Mutating a nanobody against a phage protein

The target, a phage protein or one domain of it: MSKLSRTKGAAYERKVAGMLTEATGIIWRRRVRNHDGDSDVVCDDAALAHISIECKHANTLCLPAWWRQAQEQAGTGVPVLIYRQTGARGESVMIDAHHANASHWPVAGRHTIIMGWDTAMQWLREKIPSKITGPGYI

The starting binder, a 115-residue nanobody: EVQLVESGGGLVQAGESLRLSCAASGSVSSIGAAGWYRQPPGKQREGVAAIYIGGNTKYAESVKGRFAISKANAKNTVYLQMNSLRPEDTAVYYCKVAYGGELYWGQGTQVTVSS

In silico complex, binder last:
Amino acid sequence: MSKLSRTKGAAYERKVAGMLTEATGIIWRRRVRNHDGDSDVVCDDAALAHISIECKHANTLCLPAWWRQAQEQAGTGVPVLIYRQTGARGESVMIDAHHANASHWPVAGRHTIIMGWDTAMQWLREKIPSKITGPGYI
Amino acid sequence: EVQLVESGGGLVQAGESLRLSCAASGSVSSIGAAGWYRQPPGKQREGVAAIYIGGNTKYAESVKGRFAISKANAKNTVYLQMNSLRPEDTAVYYCKVAYGGELYWGQGTQVTVSS
Repeated sequence: MSKLSRTKGAAYERKVAGMLTEATGIIWRRRVRNHDGDSDVVCDDAALAHISIECKHANTLCLPAWWRQAQEQAGTGVPVLIYRQTGARGESVMIDAHHANASHWPVAGRHTIIMGWDTAMQWLREKIPSKITGPGYI
Repeated sequence: EVQLVESGGGLVQAGESLRLSCAASGSVSSIGAAGWYRQPPGKQREGVAAIYIGGNTKYAESVKGRFAISKANAKNTVYLQMNSLRPEDTAVYYCKVAYGGELYWGQGTQVTVSS
């Protein structure tokens, strides 16, 4: 079993989905994975389909590899890597610096930013379209 | 299991105020994001106001400046202060609360604003 397979966990993905739900007021769920792939945490609304969540929980951090995987899985969307090293006090969140501030970082794919959970949730809520008014959104 | 108890609705005249309350009952340590929705007669349910864990708020354009959402964390209660009410604010109002990774809805409370 590789070190990368140790970062998989249905339980961790469910925990992150619950934390996202509480922070955003929008349902996030673990996507049921196929035999060959990692599960994602997804929002069921198409308006947020551009947000691609990757979750990693591991003893040893492999951030360059994990970030590349998050970028590949996001495609043209917005990659968000949520991770926790064993023993850490909380989750860390990596995004492209372009998505944090496009004026300061006008080119995507060059720089990353790592945020604590509360900061990342404030950022994420600002990326949710303001026109979402359905029963699952505010 | 969490249950939401809504109160404060009723019949009022245009220009008057109401305060809606939504209390989370049961073994609840703290609620996450919360909000108010409304369903006007013959229309779809729509979002009215939201308050998030960090305290920031969001409002529908039609209620900005008239309605204020707030939260009393010690009581696990969400409020909607509705000032300068108009007949078009007539609706069934529902609270929504995130807790334990799930969303909970109140049963709704009627607000009727007569001209």

The site on the target combines a helix carrying Gly18, Thr21, Glu22 and Thr24, the loop after it with Gly25 and Ile27, a helical Arg125, and the tail that ends in Pro135, Gly136, Tyr137 and Ile138. Numbering runs sequentially along each chain and follows no antibody scheme.

At the start, the nanobody's Ala33 in CDR1 and Gly100 and Gly101 in CDR3 use their backbones to hydrogen-bond with the target's Glu22. Tyr52 in CDR2 lies against the target's Thr24 and Arg125, while framework Tyr37 meets the tail. All structures and binding outcomes here are computed, and none has been measured. Each variant is built on the best design so far, the incumbent, and compared with it.

G101S, in CDR3, is expected to enhance affinity. Gly101 had a backbone hydrogen bond to the target's Glu22, whereas serine bonds to the backbone of Gly18, a turn earlier in the helix. The binder's Ala33 and Tyr52 also pick up the target's Ile138, although Lys96 and Leu103 lose Gly25. A small polar side chain may suit the exposed helix backbone, but the gain could also come from this wider resettling. The variant becomes the incumbent.

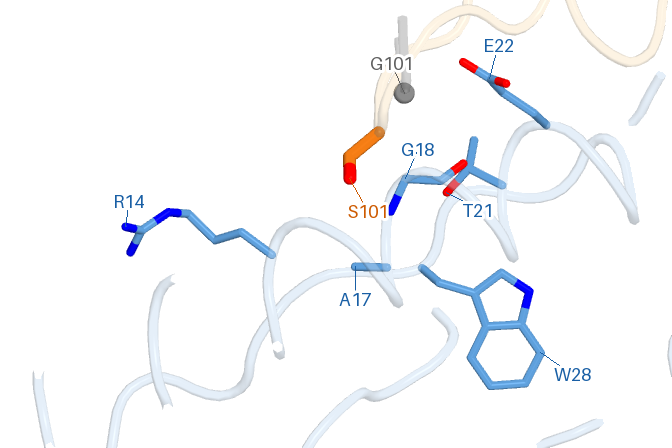
G101S near the target's Gly18, Thr21 and Glu22, with the old side chain gray, the new one orange and target residues blue. These views use one predicted model apiece and draw its polar contacts as dashes; the text counts only contacts that most of the models share.

G32A, in CDR1, makes a far poorer predicted binder. Gly32 only grazes the target's Glu22, yet with one added methyl group the model finds no convincing way to dock the nanobody. So faint a contact does not explain the loss. Perhaps there is no room for a side chain, or the loop needs a backbone shape that only glycine adopts easily.

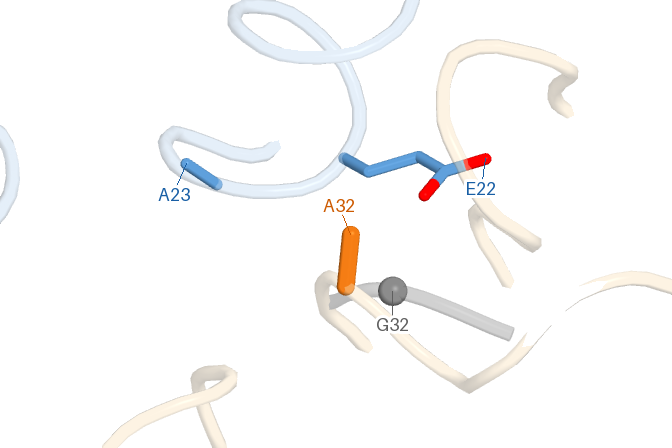
G32A overlaid on the incumbent's pose, beside the target's Glu22 and Ala23.

With Y52L, in CDR2, the modelled interface deteriorates sharply. Tyr52 rests against the target's Thr24, Arg125 and Ile138 and hydrogen-bonds to the Ile138 backbone, tying separate parts of the site together. The leucine variant has no reliable pose. Leucine is hydrophobic too, but it lacks the flat ring and the hydroxyl, and probably cannot span the same surfaces.

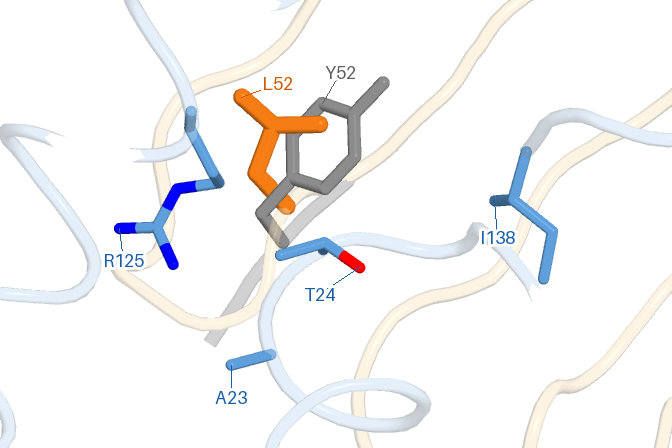
Y52L overlaid on the incumbent's pose, with the target's Thr24, Arg125 and Ile138.

A33Y/S101N is expected to reduce affinity. Asn101 preserves serine's bond to the target's Gly18, and Tyr33 keeps the backbone bond to Glu22. However, the new ring lies on Thr24 and Gly25, where alanine touched Ile138. The binder's Lys96 and Leu103 regain Gly25, but Lys96 loses Ile138 and Tyr52 loses its bond to that residue. A looser hold on the tail is a plausible cause, though the two mutations cannot be judged separately.

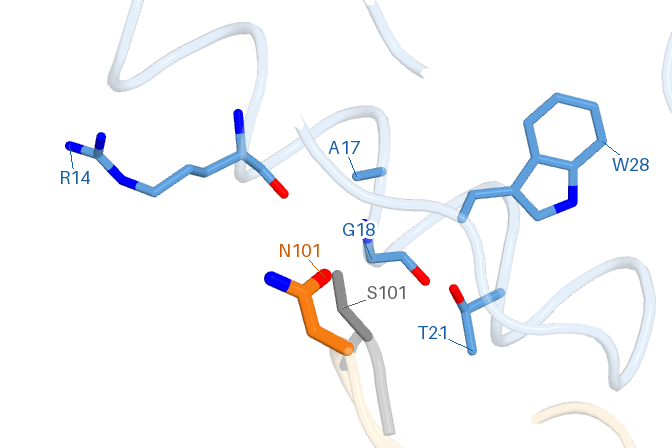
S101N with the target's Arg14, Gly18, Thr21 and Trp28.

G32R/A33K is much less likely to bind, by the model. Two long, positive side chains replace tiny CDR1 residues next to the target's Glu22, and no dependable complex emerges. Opposite charges might seem a good match, but Ala33 meets this glutamate backbone to backbone, an approach that probably leaves little space. The earlier result with G32A suggests that losing the glycine could be enough.

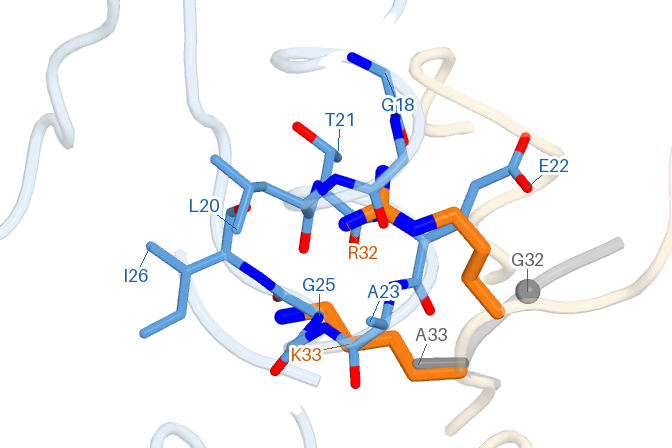
G32R/A33K overlaid on the incumbent's pose, along the target's Gly18 to Ile26.

Predicted binding is greatly reduced for G32E/K58R. In the incumbent, Lys58 of CDR2 leans on Ile132 in the target's tail, while the variant cannot be placed with confidence. Arginine keeps the charge of lysine, but glutamate at 32 adds both bulk and a like charge near the target's Glu22. That makes G32E the likelier culprit, leaving the effect of K58R unknown.

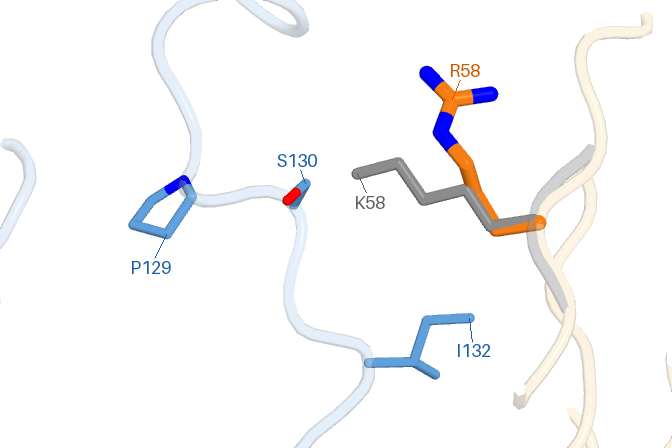
K58R overlaid on the incumbent's pose, near the target's Pro129, Ser130 and Ile132.

Y52F/L103V is a poorer predicted binder. Phe52 still touches the target's Arg125 and Ile138, but loses Thr24 and, with no hydroxyl, the hydrogen bond to Ile138. In CDR3, the shorter Val103 keeps the target's Ile27 but no longer reaches Ile138. New contacts from the binder's Tyr37, Gly47 and Lys58 apparently do not compensate. The pose survives here as it did not with Leu52, which suggests that the aromatic ring matters.

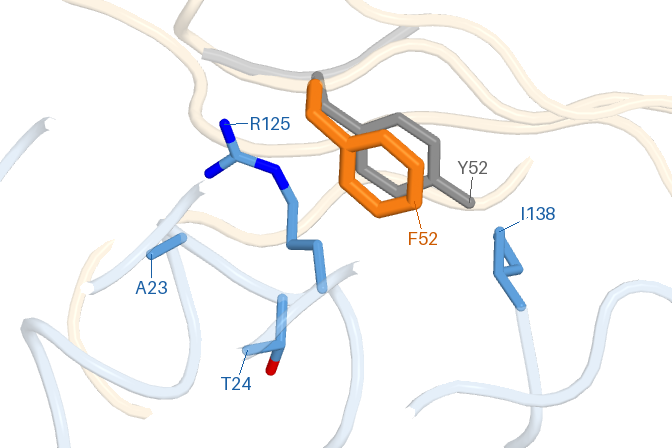
Y52F with the target's Ala23, Thr24, Arg125 and Ile138.

For A98L/S101R, the modelled interface deteriorates badly. Both positions are in CDR3 and face the target's helix, with Ala98 against Thr21 and Ser101 bonded to Gly18. Enlarging them leaves no credible pose. Either could crowd the helix, and the arginine also brings a positive charge toward the target's Arg14.

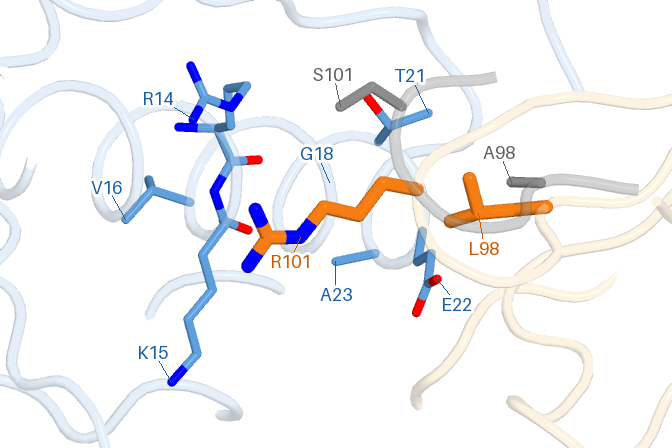
A98L/S101R overlaid on the incumbent's pose, with the target's Arg14, Gly18, Thr21 and Glu22.

N56R/A98L is also expected to reduce affinity severely. Asn56, in CDR2, only brushes the target's Gln122 and Arg125, and arginine there would set one positive charge beside another. The model again cannot settle on a pose. Leu98 is common to this variant and the previous one, which points to crowding at the target's Thr21, although it is never tested alone.

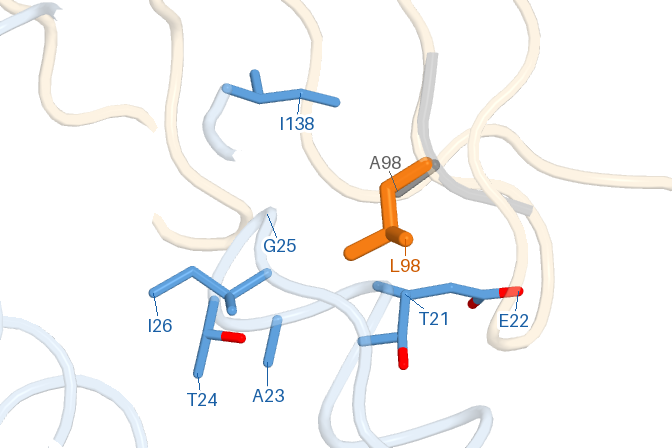
A98L overlaid on the incumbent's pose, near the target's Thr21, Glu22 and Gly25.

Predicted binding is improved with N56D/G100R. Aspartate turns the faint contact at 56 into a salt bridge with the target's Arg125. Arg100 keeps glycine's backbone bond to Glu22, with no salt bridge of its own. Meanwhile the binder's Lys58 gains bonds to the tail backbone at Ile128 and Pro129 and a contact with Ser130, and Ser101 loses its bond to Gly18. The new charge pair is an appealing explanation, but neither mutation is isolated. Both pass into the new incumbent.

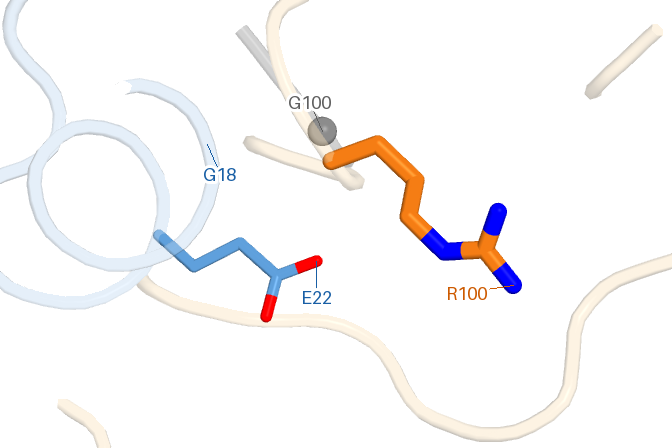
G100R beside the target's Gly18 and Glu22.

K58L/A98F is far less likely to bind, by the model, and yields no trustworthy pose. Lys58 now runs along the target's Pro129, Ser130 and Ile132 while hydrogen-bonding to the tail backbone, and a leucine side chain cannot make such bonds. Phenylalanine also puts a large ring where Ala98 fits against the target's Thr21. Either change could be responsible.

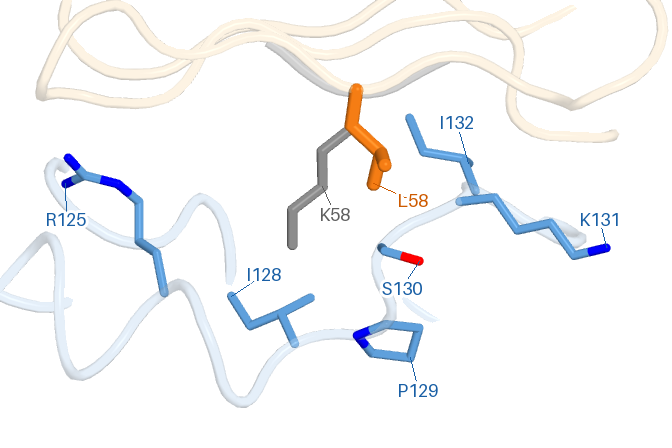
K58L overlaid on the incumbent's pose, with the target's Arg125 and Ile128 to Ile132.

G32D/D56Y is a much poorer predicted binder. Tyrosine removes the charge that paired Asp56 with the target's Arg125, and aspartate places an acid near the target's Glu22. No pose is well supported. Since every replacement of Gly32 has ended this way, the result says little about tyrosine at 56.

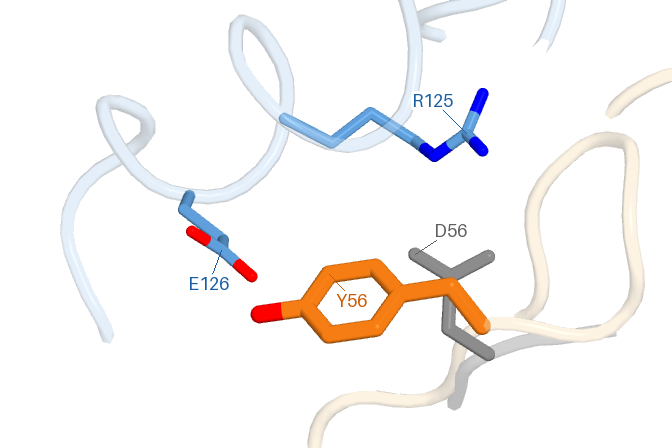
D56Y near the target's Arg125 and Glu126.

Y59F/S101A leaves predicted binding essentially unchanged. Tyr59, in CDR2, only skims the target's Lys131 and Ile132, and phenylalanine makes no lasting contact. Ser101 has no steady bond to the target's Gly18 in this incumbent, and alanine sits just as lightly on the helix. The binder's Lys58 loses some of its hold on the tail at no clear cost. Neither hydroxyl seems essential here, and the incumbent stays.

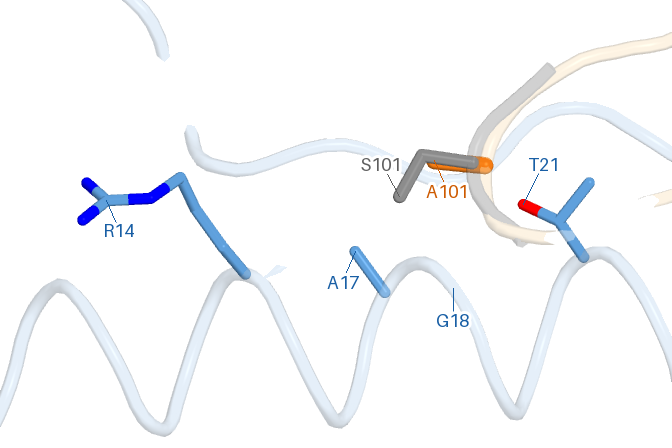
S101A with the target's Arg14, Ala17, Gly18 and Thr21.

With G54D, in CDR2, predicted binding is again about the same. Gly54 hardly meets the target's Arg125, whereas aspartate forms a salt bridge with it. The binder's Ser101 regains its bond to Gly18, but Lys58 loses its bonds to Ile128 and Pro129 and its contact with Ser130. These changes may cancel, or an arginine already paired with Asp56 may have little more to offer. The mutation is not kept.

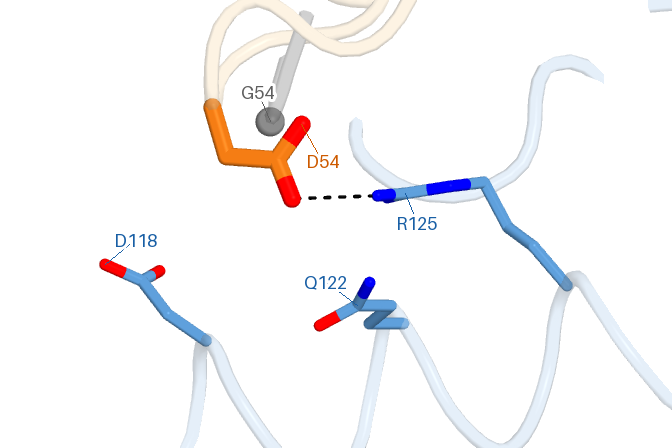
G54D with the target's Asp118, Gln122 and Arg125.

A98N/S101L is expected to reduce affinity greatly. Asparagine replaces the methyl group lying against the target's Thr21, leucine adds bulk near Gly18, and the model offers no firm pose. Polar or hydrophobic, every larger residue tried at 98 has accompanied such a loss. Size is therefore the suspected problem, though Leu101 may contribute.

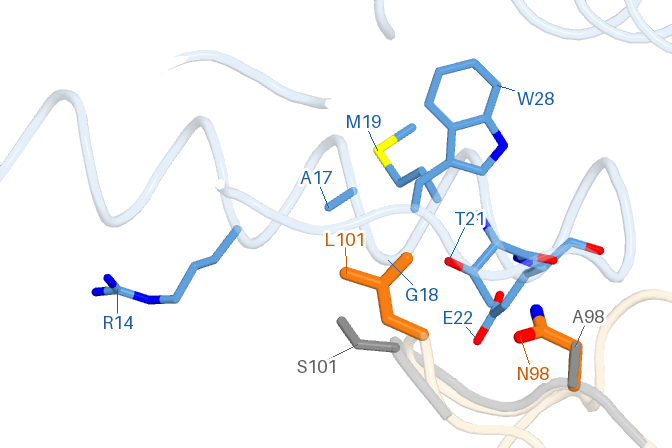
A98N/S101L overlaid on the incumbent's pose, with the target's Gly18, Thr21, Glu22 and Trp28.

With I53T/K96R, the modelled interface improves. In CDR2, threonine gives up most of isoleucine's contact with the target's Glu22. In CDR3, Lys96 was only just touching the target's Tyr137, while arginine hydrogen-bonds to the Pro135 backbone and lies against Ile138. The binder's Leu103 and Trp105 also close on Ile138 and Pro135, and Ser101 bonds to Gly18 again, although Lys58 loses its bond to Ile128. Arginine's longer reach and broad, hydrogen-bonding tip may secure the tail, but Thr53 could share the credit. Both mutations are kept.

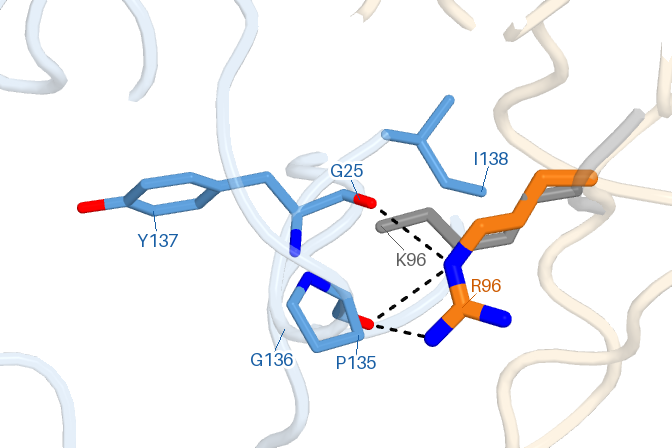
K96R with the target's Gly25 and Pro135 to Ile138.

That variant is the best overall. It carries I53T/N56D/K96R/G100R/G101S, has a confidently modelled interface and is a far better predicted binder than the starting nanobody.

Its sequence: EVQLVESGGGLVQAGESLRLSCAASGSVSSIGAAGWYRQPPGKQREGVAAIYTGGDTKYAESVKGRFAISKANAKNTVYLQMNSLRPEDTAVYYCRVAYRSELYWGQGTQVTVSS

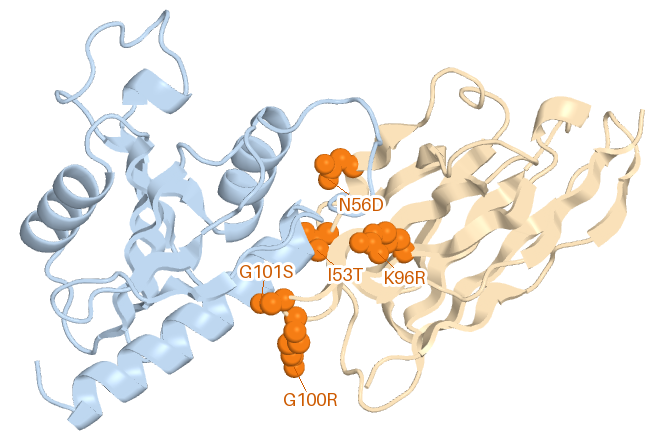
The whole final complex, with the target pale blue, the binder pale orange and side chains that differ from the start as orange spheres.

Against this target, the predictions favor a binder that sits close to the helix around Glu22 while holding the tail. On the helix side, that means glycine at binder position 32, alanine at 33 and 98, and serine or alanine at 101. Much of the bonding there involves backbone, including that of Arg100. Nearby, the binder's Glu102 pairs with the target's Arg29 in the final model.

Across the rest of the site, the models favor tyrosine at 52 to link the target's Thr24, Arg125 and Ile138, and an acid at 56 to meet Arg125. The tail appears to want long hydrogen-bond donors for its backbone, supplied by the binder's Lys58 and Arg96 along with Tyr37. Its Ile138 and Pro135 are covered by hydrophobic residues, including the binder's Ala50, Leu103 and Trp105.

The clearest things to avoid, by these predictions, are replacing Gly32 and removing the ring of Tyr52, since each has a severe effect as a single mutation. Extra bulk at 33 or 98 and large residues at 101 also look unfavorable, though that evidence comes only from paired mutations. A second acid aimed at the target's Arg125 brings no predicted gain.